# Designing a minibinder against a nuclear transport factor 2 family protein

The target is a nuclear transport factor 2 family protein from Bacteroidota; the sequence may cover just one domain.

Target sequence: MKYLLAASMLCFCVICHAQSTDEQAIRAVMNQQVTAWNNGDIESFMQTYLKSDSIMFIGHNGITYGWDSTLAHYKRGYPDRATMGKLTFELKELKPLCGNYYFVVGKFMLEREKGNASGHFDLLFKKVAGKWYIVSDHTS

The site lies mostly on strands and mixes hydrophobic side chains with polar and charged ones. A 64-residue minibinder meets it with two helices and their connecting loop.

Starting design: QSDDEDEEEYRRRYYRLMLPLLRRLAKEDDGDKAGKLSEKEIRQIVREIFRARFGDGFDFSDLD

Predicted complex (target, then binder):
Amino acid sequence: MKYLLAASMLCFCVICHAQSTDEQAIRAVMNQQVTAWNNGDIESFMQTYLKSDSIMFIGHNGITYGWDSTLAHYKRGYPDRATMGKLTFELKELKPLCGNYYFVVGKFMLEREKGNASGHFDLLFKKVAGKWYIVSDHTS
Amino acid sequence: QSDDEDEEEYRRRYYRLMLPLLRRLAKEDDGDKAGKLSEKEIRQIVREIFRARFGDGFDFSDLD
């Protein structure tokens, strides 16, 4: 008679599949950001953030609270295509937390004729109604 | 080694921002029971964020 190893294998398979699906969704959101930015579309870029007064953007010059204020901050800092430049990401860590939170650490690069910009970021995502949204963005 | 001192002060400031954020987001949840966060789970999330961002060895208990 075989031992009940099948139950352990079923649990393992389910866990692996769920993690892979969430990572794919997070990578898709990151790609959505790059595409929107490189099209010069800050409004579409901001759709990756949760529309909430509670979200935080922690930048070099301080903290911006809320979706509307974060949008306004981006529009003030990046008034034209030349200032927006071409965005690329290098993702370093993609870590599932609890089932509704996900954490990403990476580097960004902005290629611009007036001079490149780069830095590190971390993003906290929350899953809301089946979709992943940024709720904290810390860029240094 | 100035990096170590700067990193510790930076981690403490970041911790003080992240806990209130997660508490606010948890109050906004209206999903199923699997999506609701207890205080214990909130602290676990913050610990995992710090491990991913800063590595092991940070003690959160003195930052409440």

All structures and binding effects here are model predictions, not experimental findings.

## L22→Y/E48→A

What happens with L22→Y in helix 1 and E48→A in helix 2? Computed binding goes down sharply. Binder L22 originally rests against target Y101, and E48 against target L97. The variant cannot be placed reliably, so its contacts offer no explanation.

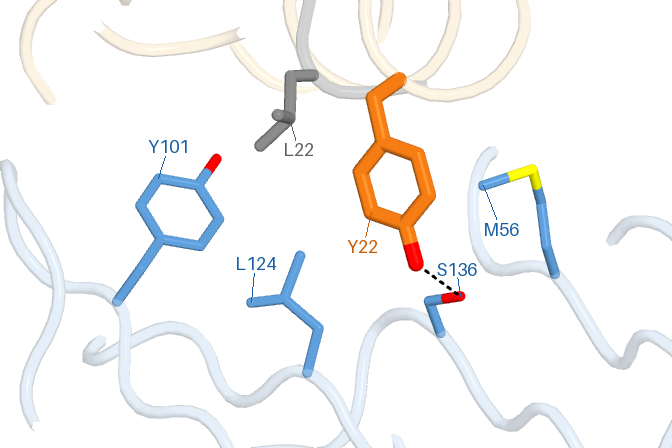
L22→Y near target M56, Y101 and L124, with the old side chain gray, the new one orange and target residues blue. Here and below, any dashes link polar atoms that lie close in one sampled model; the text follows the consensus of the predictions, so the two can differ.

## L21→I/L37→A

How does L21→I fare with the loop replacement L37→A? Predicted affinity is much lower. Isoleucine still meets target M56, but alanine loses leucine's contact with target Y101, and binder R53 leaves target F103. Shortening the loop side chain may remove useful hydrophobic cover.

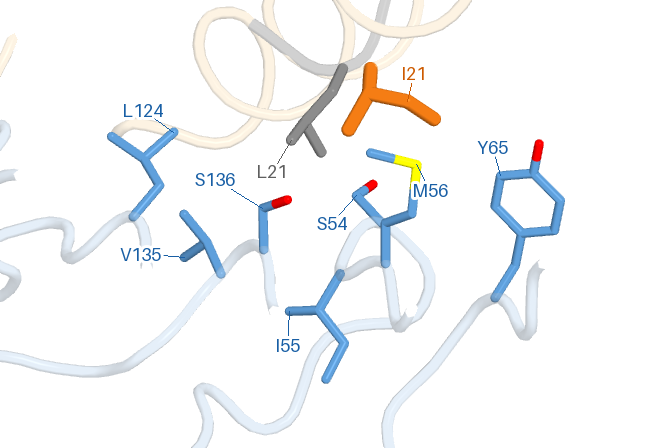
L21→I near target M56, Y65 and V135.

## L21→K/G35→A

What about L21→K with G35→A in the loop? The predicted effect is negative. Lysine keeps target M56 and adds Y65, while A35 grazes target N100. Elsewhere, binder D29 loses its salt bridge to target K126, which may outweigh the new contacts.

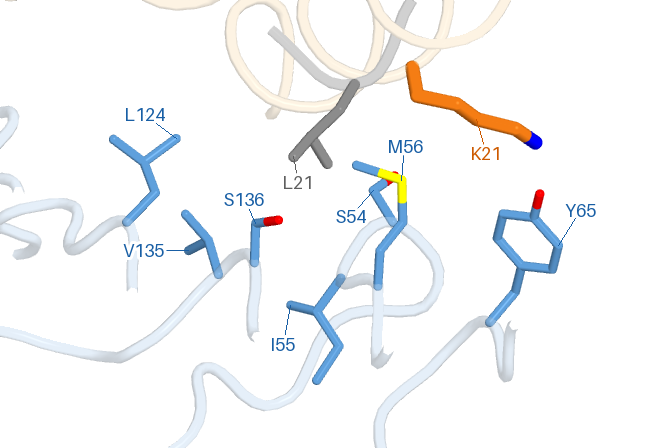
L21→K near target M56 and Y65.

## L21→A/R53→E

What follows from L21→A and, in helix 2, R53→E? Computed binding goes down. Alanine still touches target M56. Arginine's salt bridge with target D122 gives way to two neighboring negative charges, and the binder shifts. Repulsion is a plausible cause, though both replacements could contribute.

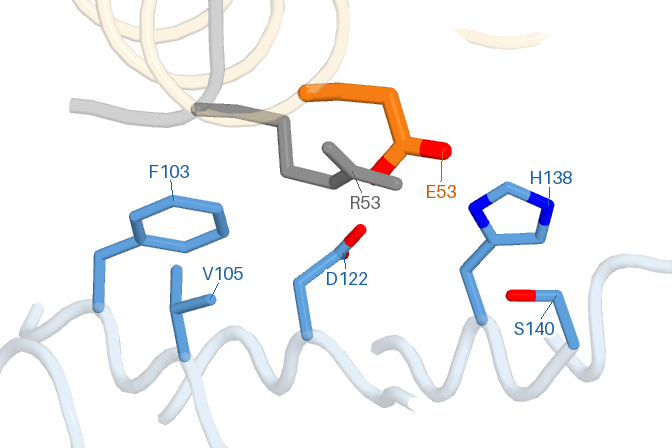
R53→E near target F103, D122 and H138.

## M18→W/L22→R

How does helix 1 respond to M18→W/L22→R? Predicted affinity is about the same. Binder M18 only brushes target M56 and S136, and L22 meets target Y101; neither successor holds a steady contact. The binder moves, losing hydrogen bonds to target H138 and D122 but gaining packing on I58 and M56, perhaps in compensation.

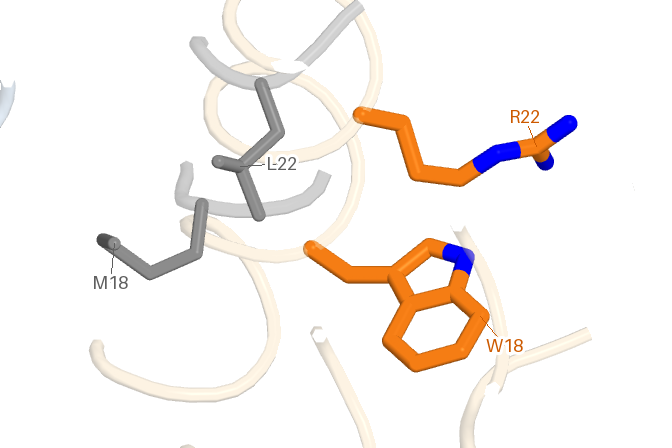
M18→W/L22→R, with the old binder laid onto the new pose and no target residue close enough to draw.

## V46→I/I49→M

What does V46→I/I49→M do in helix 2? Computed binding goes up, and both replacements are carried forward. Binder position 46 has no lasting target contact either way. Methionine keeps target F103 and L124 but releases L97, which binder I45 picks up. Binder E41 and E48 also gain target C98 and K95, respectively. A flexible, unbranched side chain may let the helix settle more fully.

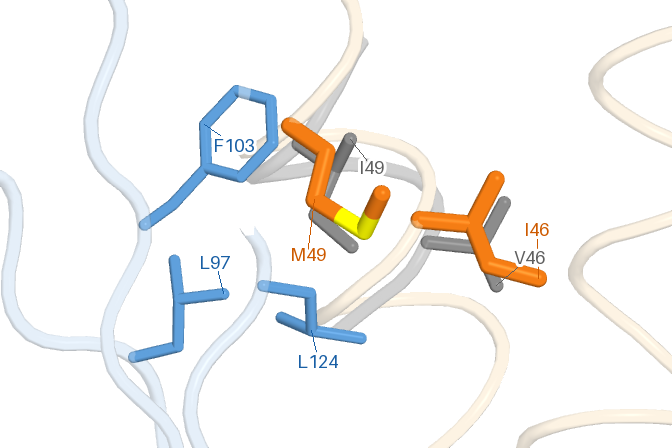
I49→M and V46→I with target L97, F103 and L124.

## L17→F/M18→R

How does L17→F/M18→R in helix 1 compare? It is predicted to be severely damaging. Phenylalanine adds target M56 to the existing I63 contact, and arginine trades methionine's faint contacts for a hydrogen bond to target H138. Yet binder Y14 loses target I58, and R53 loses F103 and V105. The larger side chains may unsettle their neighbors.

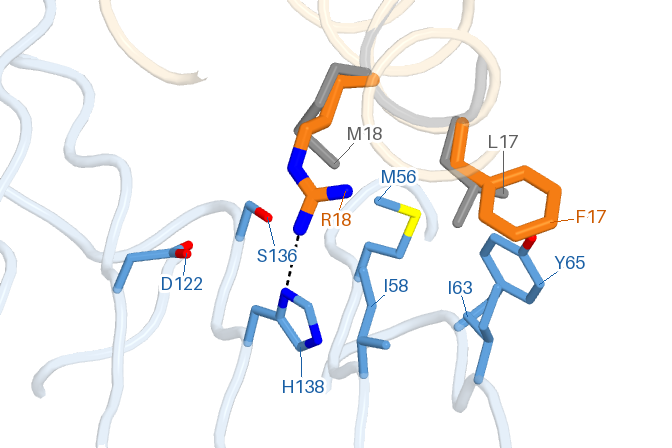
L17→F/M18→R near target M56, I63 and H138.

## A26→M/I45→M/D64→E

What comes of A26→M/I45→M/D64→E, spanning both helices and the tail? In the model, it scores below the best design so far. Binder M26 newly skims target Y101, and position 64 stays uninvolved. M45 keeps target L97 and Y101 but drops C98. Binder L25 also loses its backbone hydrogen bond to target K126, a possible cost that cannot be assigned to one replacement.

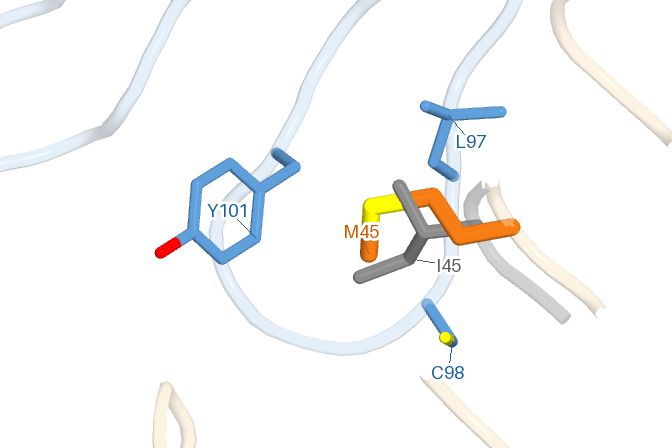
I45→M near target L97, C98 and Y101.

## Y14→F/I45→K

What if Y14→F in helix 1 joins I45→K? Computed binding goes down steeply, and no dependable pose emerges. Phenylalanine lacks the hydroxyl that binder Y14 offers target D122, while lysine brings charge where I45 covers target L97, C98 and Y101. Either could be responsible.

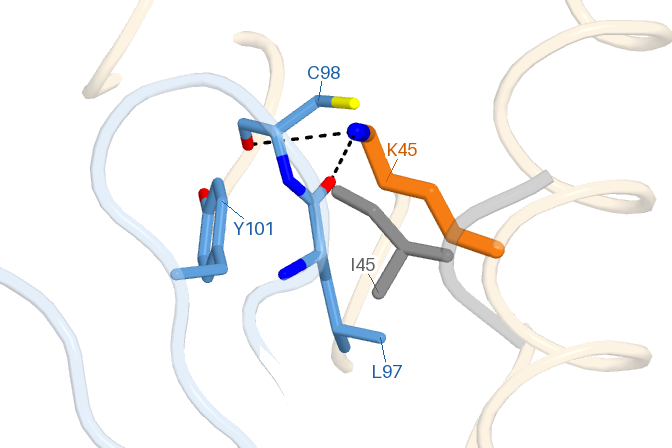
I45→K with target L97, C98 and Y101.

## R24→I/E28→Q

How does R24→I/E28→Q work out late in helix 1? The predicted effect is negative. Binder position 24 touches the target only lightly, before and after. E28 hydrogen-bonds to target S52 and S54, whereas glutamine keeps only S54. A carboxylate may suit these paired hydroxyls better than an amide.

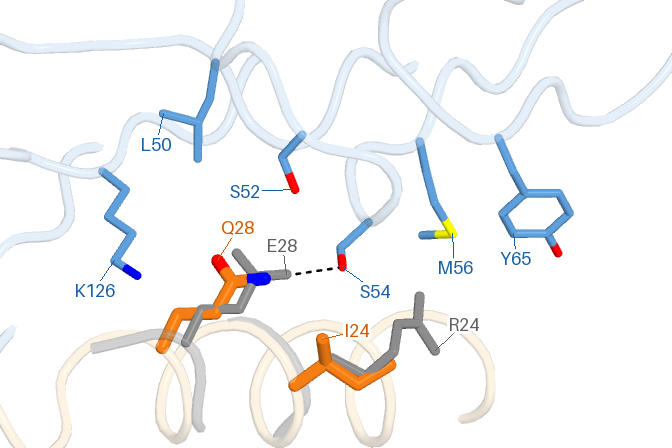
E28→Q and R24→I near target S52, S54 and M56.

## Y14→W/L17→M

Where does Y14→W/L17→M leave the design? Predicted affinity is lower. Tryptophan keeps tyrosine's hydrogen bond to target D122 and adds one to H138. It gives up target I58, which methionine now touches alongside I63. On helix 2, contacts from binder E41 to target C98 and from I45 to Y101 disappear, so local gains may cost fit elsewhere.

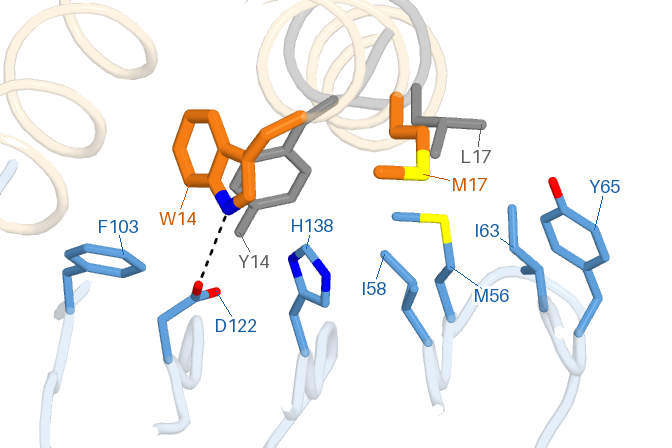
Y14→W/L17→M near target I58, I63, D122 and H138.

## D3→L/M18→L/A52→L

What do three leucines, D3→L/M18→L/A52→L, bring? They are predicted to be highly advantageous, and all are carried forward. Binder position 3 remains uninvolved and position 18 marginal. In helix 2, A52 meets only target F103, whereas leucine also reaches E93 and K95, although binder E48 lets go of K95. Covering the carbon stems of these charged residues is a likely benefit, but A52→L is not tested alone.

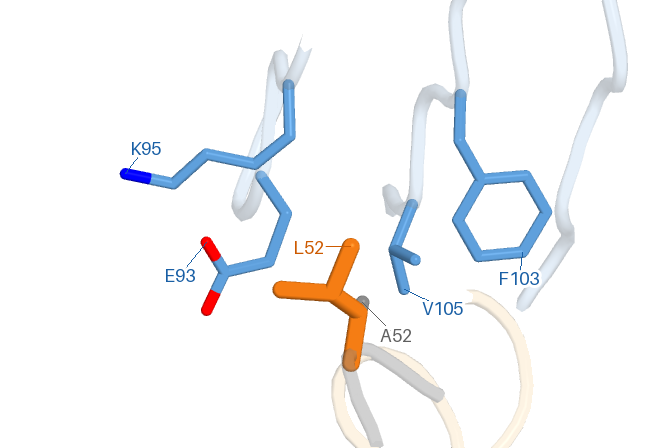
A52→L near target E93, K95 and F103.

## E48→I/R53→Y

How does helix 2 take E48→I/R53→Y? Computed binding goes down. Isoleucine meets target L97 as glutamate does. Tyrosine keeps arginine's hydrogen bond to target S140 and adds F121 and H138, but loses F103 and the D122 salt bridge. Together with R53→E, this suggests that positive charge matters here.

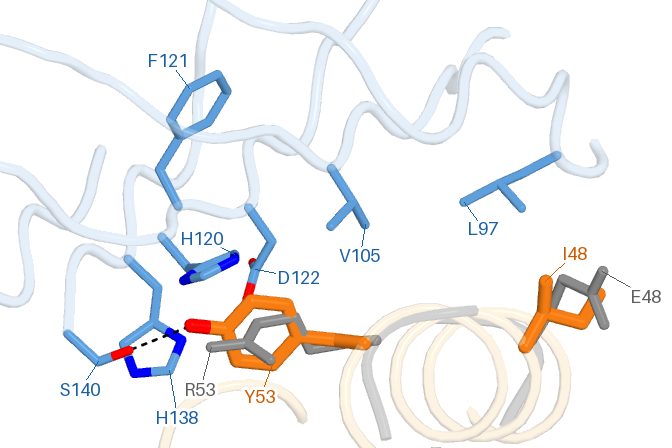
R53→Y and E48→I near target L97, D122, H138 and S140.

## D32→K/G35→P/I45→M

What happens when the loop replacements D32→K/G35→P accompany I45→M? The combination is predicted to be tolerated, without a gain. Binder position 32 stays free of steady contacts, and proline just reaches target N100. M45 preserves isoleucine's contacts with target L97, C98 and Y101, so this patch seems to accept either hydrophobic shape.

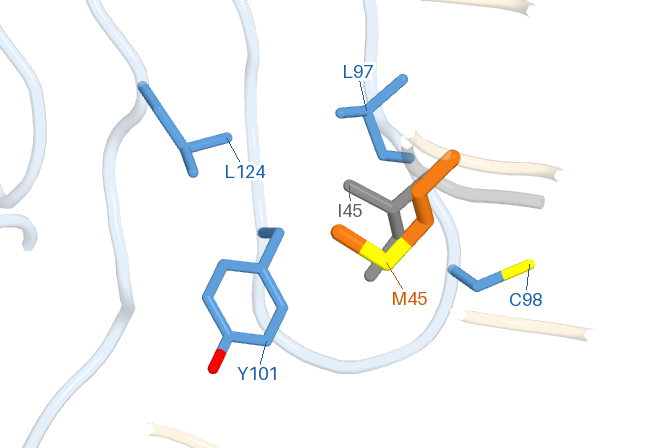
I45→M beside target L97, C98 and Y101.

## E48→L/M49→L

What is the effect of E48→L/M49→L? Predicted affinity is far lower. Binder position 48 loosens its contact with target L97. Leucine 49 keeps target F103 but loses L124, and binder L52 loses target E93. Leucine may lack methionine's reach, though the earlier isoleucine also touches L124, so shape probably counts as well as length.

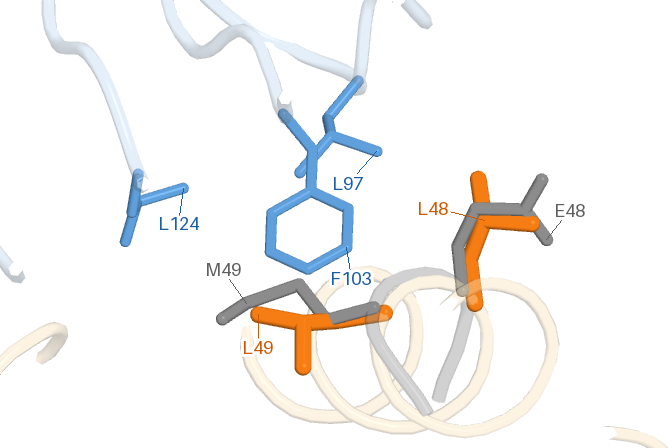
M49→L and E48→L near target L97, F103 and L124.

## R13→W/I45→M

How does R13→W in helix 1 pair with I45→M? Computed binding is essentially unchanged. Tryptophan lies against target I58 and I63, where arginine has no steady contact, and M45 keeps isoleucine's partners. The contacts do not explain why the added packing brings no gain.

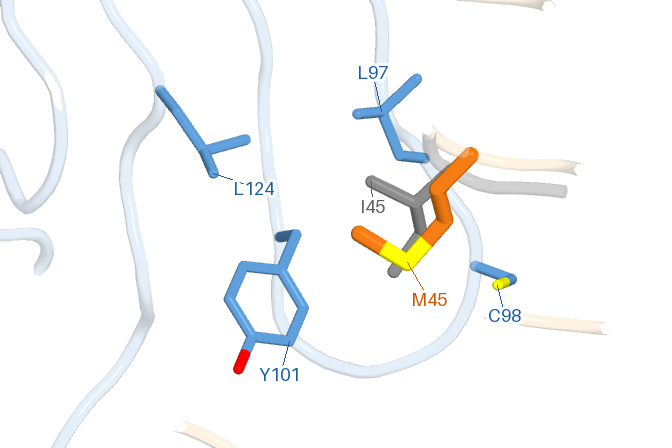
I45→M with target L97, C98, Y101 and L124.

## What the target wants from a binder

The best design overall carries D3→L/M18→L/V46→I/I49→M/A52→L. Its predicted affinity is much higher than the starting design's, and its interface is modelled with confidence.

Final design: QSLDEDEEEYRRRYYRLLLPLLRRLAKEDDGDKAGKLSEKEIRQIIREMFRLRFGDGFDFSDLD

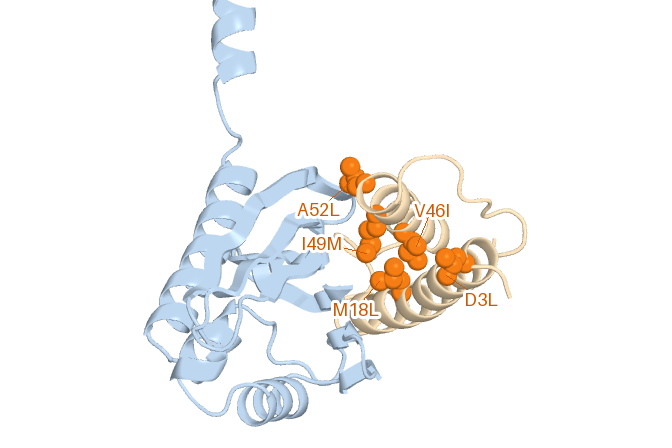
The final complex, with the target pale blue, the binder pale orange and side chains differing from the start as orange spheres.

Every round combines replacements, so preferences at single positions are inferences. The predictions favor hydrophobic packing from both helices. Binder L17 and L21 cover target M56, with L17 also on I63. Binder L22, L37 and I45 gather around target Y101, and methionine is tolerated at 45. Binder M49 spans target F103 and L124, while L52 extends the cover to E93 and K95.

The favored polar partners are binder Y10 with target H138, Y14 and positively charged R53 with D122, E28 with S52 and S54, and D29 and the L25 backbone with K126.

The predictions argue against removing the charge at binder position 53 or 28, shortening L37, putting lysine at 45 or leucine at 49, and adding bulk that gains local contacts while loosening the other helix.